The target was a bacterial anti-sigma factor antagonist.

Target sequence: MNVQERTYDDIVLIKLDIDRATIKDAEQLKKIFYAKIEQGFKKVIIDLSKVDFIDSTFLGVLVSALKRTINQGGDLKLVGLRQNVRAMFELTRLHRVFEVYTDNNSAINSFK

Starting binder: MTKLEKAQDKALRLLILYLRIDDKKVGGEEGQKAIDNLYNKILYLYVLVIIYLVEEEERRRNQ

Every structure here, and every gain, loss or tie in binding, was computed rather than measured.

The first mutant was Q8→Y, in the binder's first helix, where glutamine hydrogen-bonded to the backbone of target L91 and rested against R93. Given this substitution, the model expected diminished binding. Tyrosine could not be placed reliably, but its rigid ring may have been unable to reproduce that hydrogen bond.

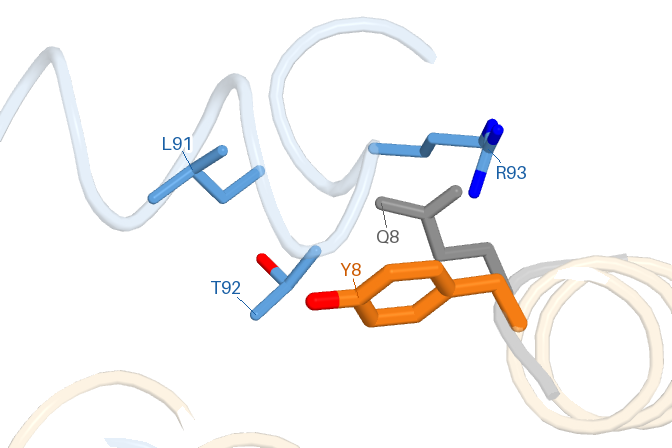
Q8→Y, with the old side chain in gray, the new one in orange, and target L91, T92 and R93 in blue. Here and below, any dashes link polar atoms that lie close in one sampled model; some don't hold up in repeat predictions, and the text doesn't count them.

Next door, D9→Y replaced an aspartate that only grazed target R93. Assessed against the target, this mutant showed a loss in predicted affinity. It had no dependable pose, and so faint an original contact did not explain the loss.

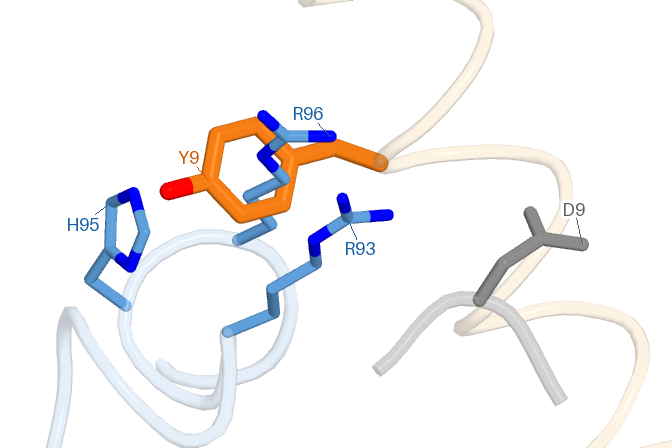
D9→Y laid onto the baseline pose, near target R93, H95 and R96.

I21→V shortened a binder loop residue whose backbone hydrogen-bonded to target K67. With valine, the modelled association seemed to hold, and the baseline kept isoleucine. The new contacts were uncertain, though a similar branched side chain could plausibly support the same loop shape.

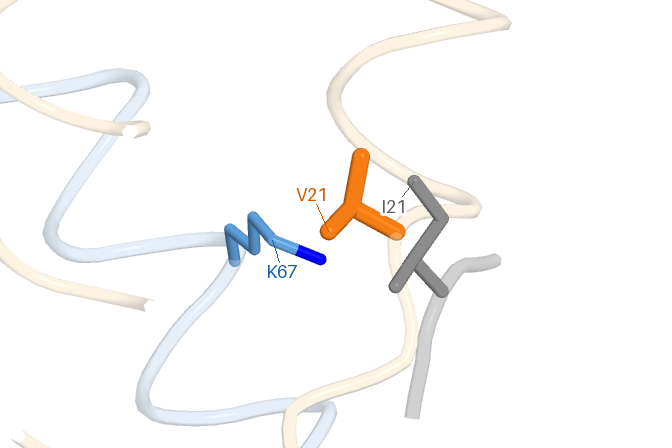
I21→V beside target K67.

In the binder's second helix, L43→D changed a leucine that lightly touched target S56 and G60. The substitution appeared detrimental to predicted binding. No reliable pose emerged, but a charge may have been costly in a spot partly shielded from water.

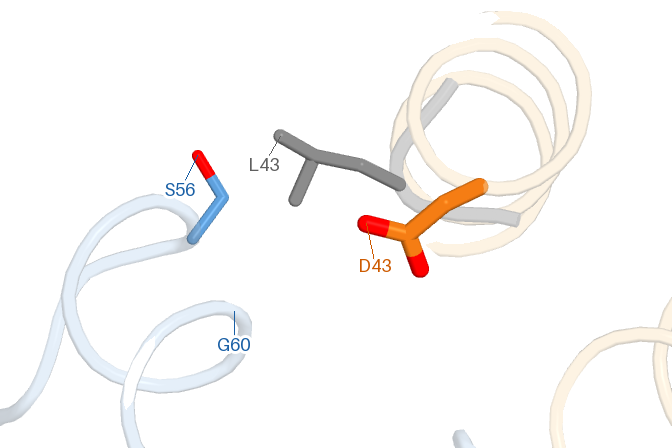
L43→D laid onto the baseline pose, near target S56 and G60.

Y18→Q removed a first-helix ring that lay against target V63 and K67, at a position whose backbone also hydrogen-bonded to K67. The model expected weaker binding. Glutamine's placement was unclear, but it probably could not cover that nonpolar surface as the ring had.

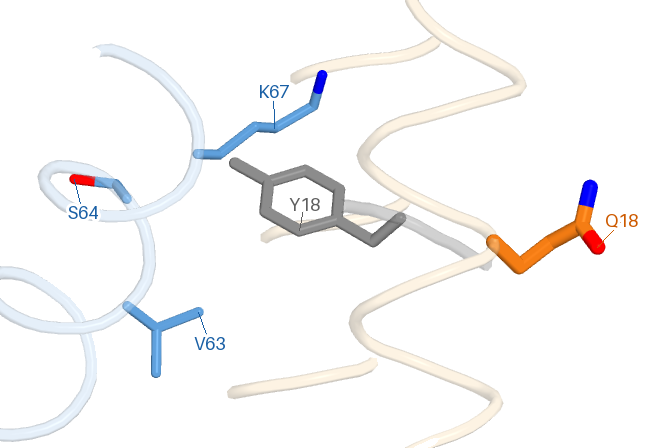
Y18→Q laid onto the baseline pose, near target V63, S64 and K67.

Y46→W exchanged aromatics in the second helix, where tyrosine sat against target T92 and L94. The result was a large gain in predicted affinity, and this mutant became the baseline. Tryptophan kept both contacts and reached target L59 and V63, while binder L19 picked up target V97 and binder I50 met target M88. A broad ring without tyrosine's hydroxyl likely suited this mostly hydrophobic patch.

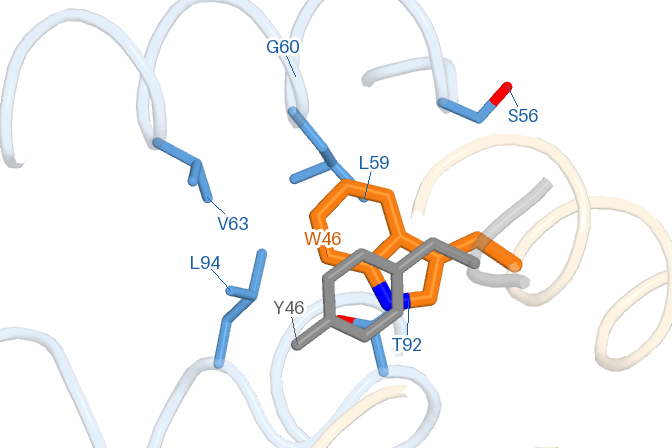
Y46→W among target S56, L59, G60, V63, T92 and L94.

L19→F enlarged a first-helix leucine nestled against target L66, K67 and V97. With phenylalanine, the modelled association seemed to deteriorate sharply. There was no trustworthy pose to inspect, but the ring may have been too bulky for the space.

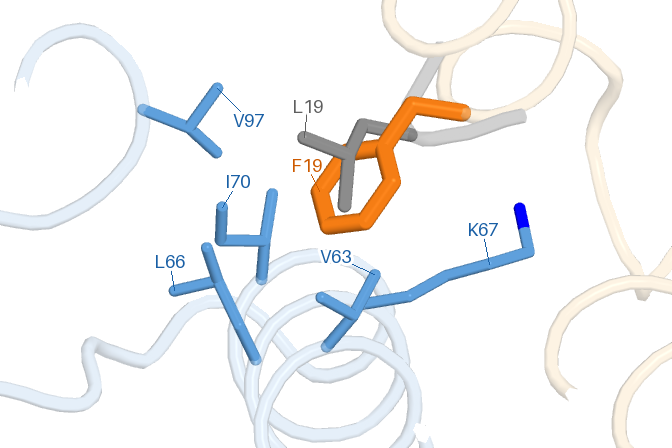
L19→F near target V63, L66, K67, I70 and V97.

W46→N put a small polar residue where tryptophan spanned target L59, V63, T92 and L94. This appeared highly detrimental to predicted binding. The new contacts were unresolved, though asparagine presumably left much of the hydrophobic patch uncovered.

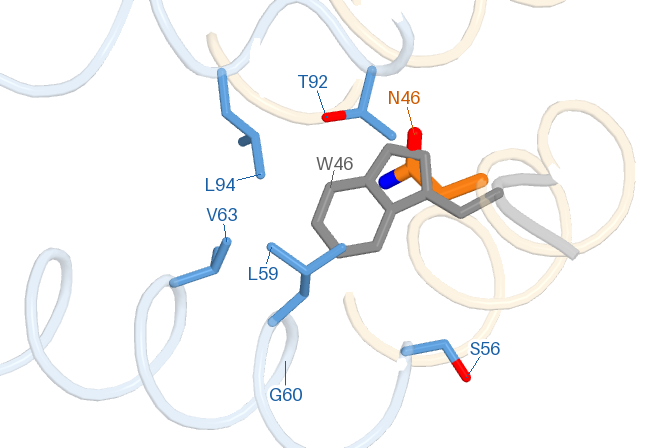
W46→N among target S56, L59, G60, V63, T92 and L94.

L15→T trimmed a first-helix residue that touched target V63 and V97. Given threonine, the model expected much better binding, and the substitution joined W46 in the baseline. Threonine kept only the V97 contact, and binder L19 lost its own contact with that residue. However, binder Y18 reached target S64, binder W46 reached target G60, and binder Y39 added a hydrogen bond to the backbone of target V61. The smaller side chain may have let the surrounding residues settle closer.

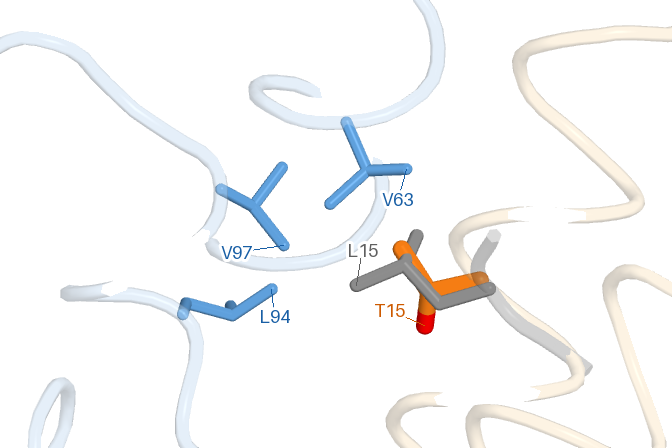
L15→T near target V63, L94 and V97.

D23→F replaced a loop aspartate that formed a salt bridge with target K67 and a backbone hydrogen bond to target N71. This mutant showed a large loss in computed affinity. Phenylalanine leaned on K67 but made neither bond. Binder Y18 also lost its S64 contact and its backbone bond to K67. New links from binder T15 to target V63 and from binder L19's backbone to K67 apparently could not compensate.

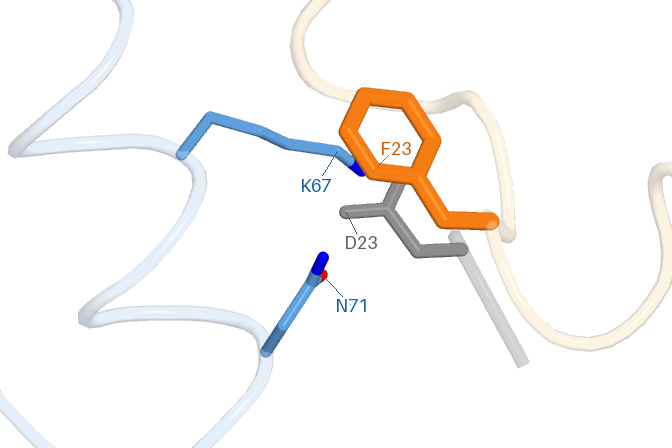
D23→F beside target K67 and N71.

Y18→K altered the tyrosine that now covered target V63, S64 and K67 and still bonded to K67 through its backbone. With lysine, the predicted association seemed to weaken greatly. The pose was uncertain, but losing the ring probably hurt, as with glutamine, and a positive charge near K67 may have added repulsion.

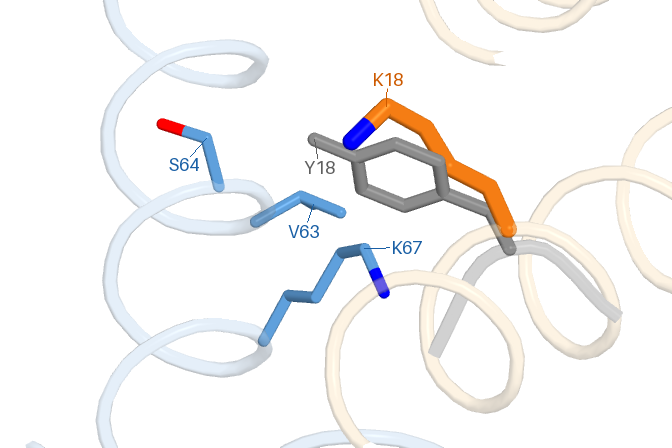
Y18→K laid onto the baseline pose, near target V63, S64 and K67.

Y39→F removed the hydroxyl from a second-helix tyrosine that lay over target G60 and hydrogen-bonded to the backbone of G60 and V61. The change appeared inconsequential for predicted binding and was not kept. Phenylalanine lost both bonds but stayed on G60, suggesting that the hydroxyl contributed little overall.

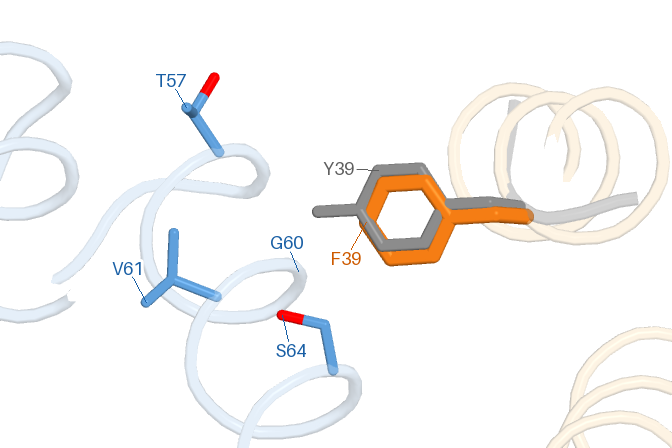
Y39→F near target T57, G60, V61 and S64.

D23→K reversed the charge of the loop residue that paired with target K67 and bonded to N71. Here the model expected greatly diminished binding. It offered no clear pose, but lysine, like phenylalanine, could not supply the salt bridge, and it probably repelled K67 too.

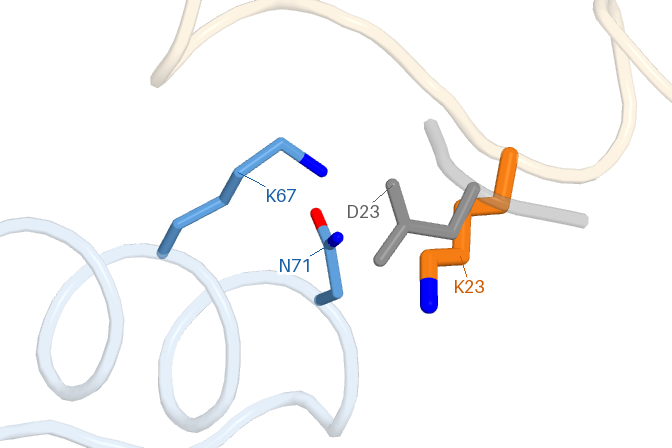
D23→K beside target K67 and N71.

E5→Q neutralized a first-helix glutamate that just brushed target R93. Computed affinity was essentially unchanged, and the baseline stayed as it was. Glutamine made the same glancing contact, so this charge probably mattered little.

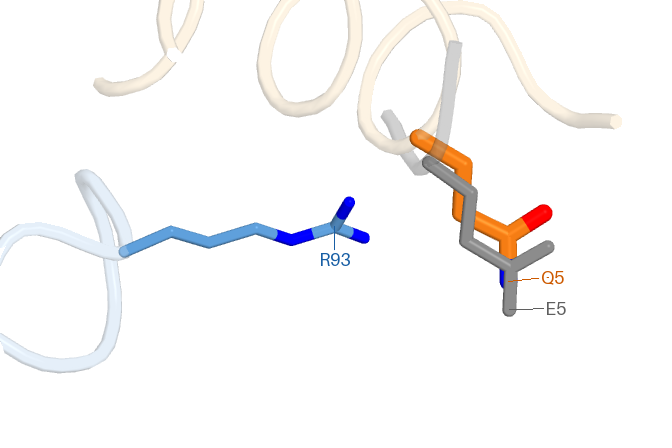
E5→Q beside target R93.

Q8→E put an acid in place of the glutamine that hydrogen-bonded to target L91's backbone and by now both touched and bonded to R93. With glutamate, the modelled association seemed to deteriorate severely. A salt bridge to R93 formed, but the L91 bond vanished, and binder Y18 lost its S64 contact and backbone bond to K67. Glutamate cannot donate a hydrogen bond to a backbone carbonyl, which may be why the attractive charge was not enough.

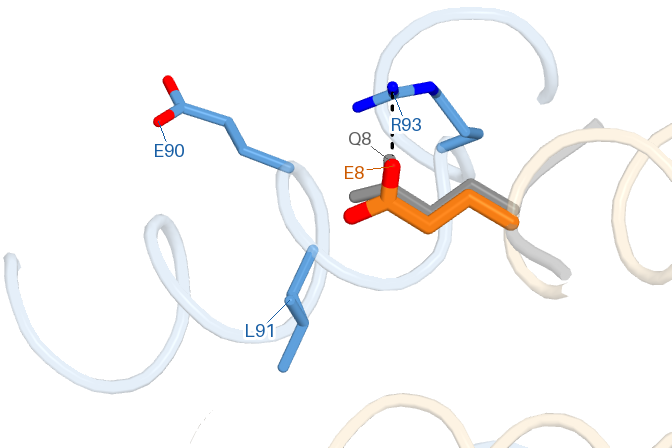
Q8→E near target E90, L91 and R93.

I21→H changed the loop isoleucine whose backbone bonded to target K67. It appeared very damaging to predicted binding. Histidine kept that bond and added contact with K67, but binder Y18 lost its own backbone bond to the lysine. Unlike valine, the ring may have disturbed the arrangement around K67.

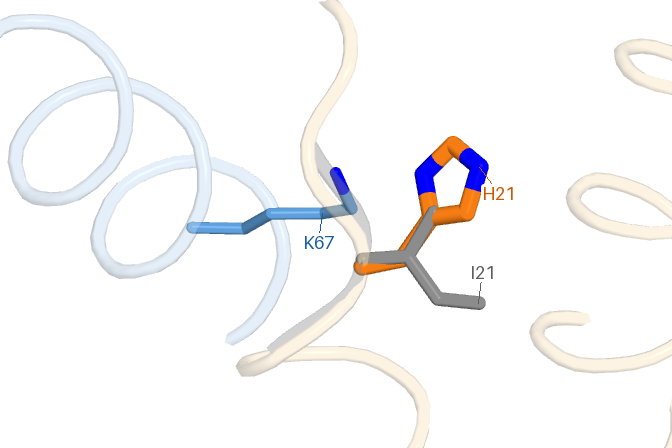
I21→H beside target K67.

L53→H replaced a second-helix leucine resting on target L91. Given histidine, the model expected improved binding, making this mutant the new baseline. Histidine rested on the same residue, so the contacts did not explain the gain.

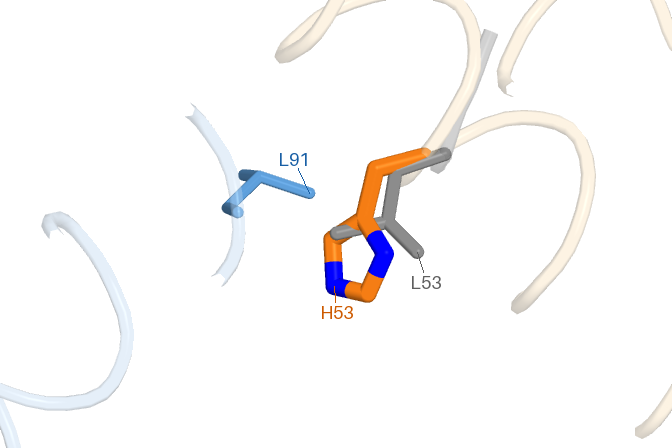
L53→H beside target L91.

W46→F shrank the ring that covered target S56, L59, G60, V63, T92 and L94. Predicted affinity was about the same, and tryptophan stayed. Phenylalanine gave up S56 and G60 but held the rest, while binder L12, T15 and Y39 gained contacts with target R96, V97 and S64, respectively. This suggested that tyrosine's drawback had been its hydroxyl more than its size, although the comparisons used different baselines.

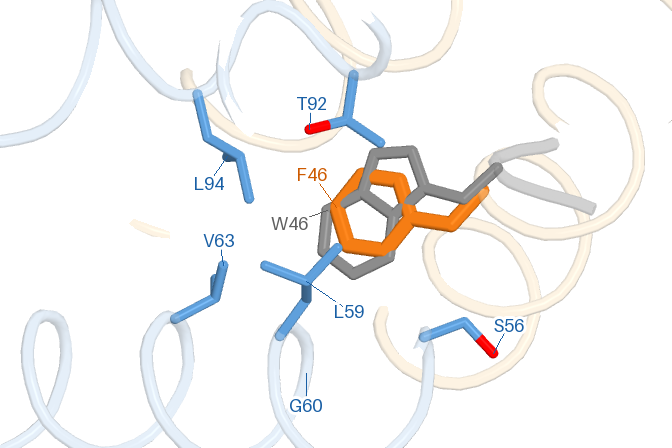
W46→F among target S56, L59, G60, V63, T92 and L94.

The best design combined L15→T, Y46→W and L53→H. It had a confidently modelled interface and was predicted to bind far better than the start.

Final binder: MTKLEKAQDKALRLTILYLRIDDKKVGGEEGQKAIDNLYNKILYLWVLVIIYHVEEEERRRNQ

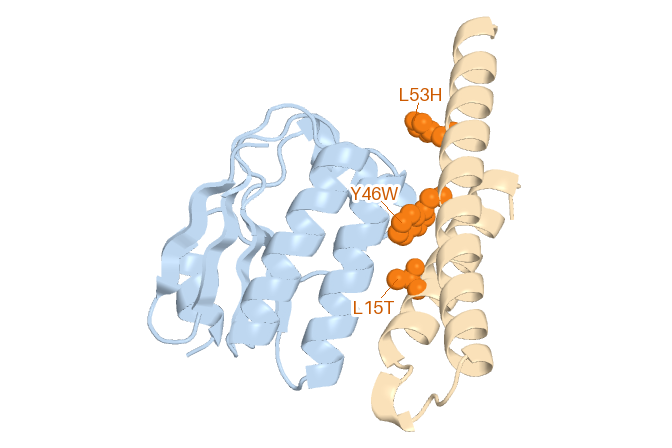
The final complex, with the target in pale blue, the binder in pale orange and the side chains that differ from the start as orange spheres.

Against this target, the predictions favored a hydrophobic aromatic, tryptophan or phenylalanine, at binder position 46 to cover target L59, V63, T92 and L94. Around target K67, they favored the binder's Y18 ring, leucine at 19, a branched aliphatic residue at 21 and a salt-bridging aspartate at 23. At target L91, they preferred a hydrogen-bonding glutamine at binder position 8 and histidine over leucine at 53. The smaller threonine beat leucine at 15, while either tyrosine or phenylalanine served at 39.

The predictions argued against tyrosine or asparagine at binder position 46, flexible polar residues at 18, and giving up the negative charge at 23. They also disfavored the rings tried at 8, 9, 19 and 21, aspartate at 43, and glutamate at 8 despite its new salt bridge.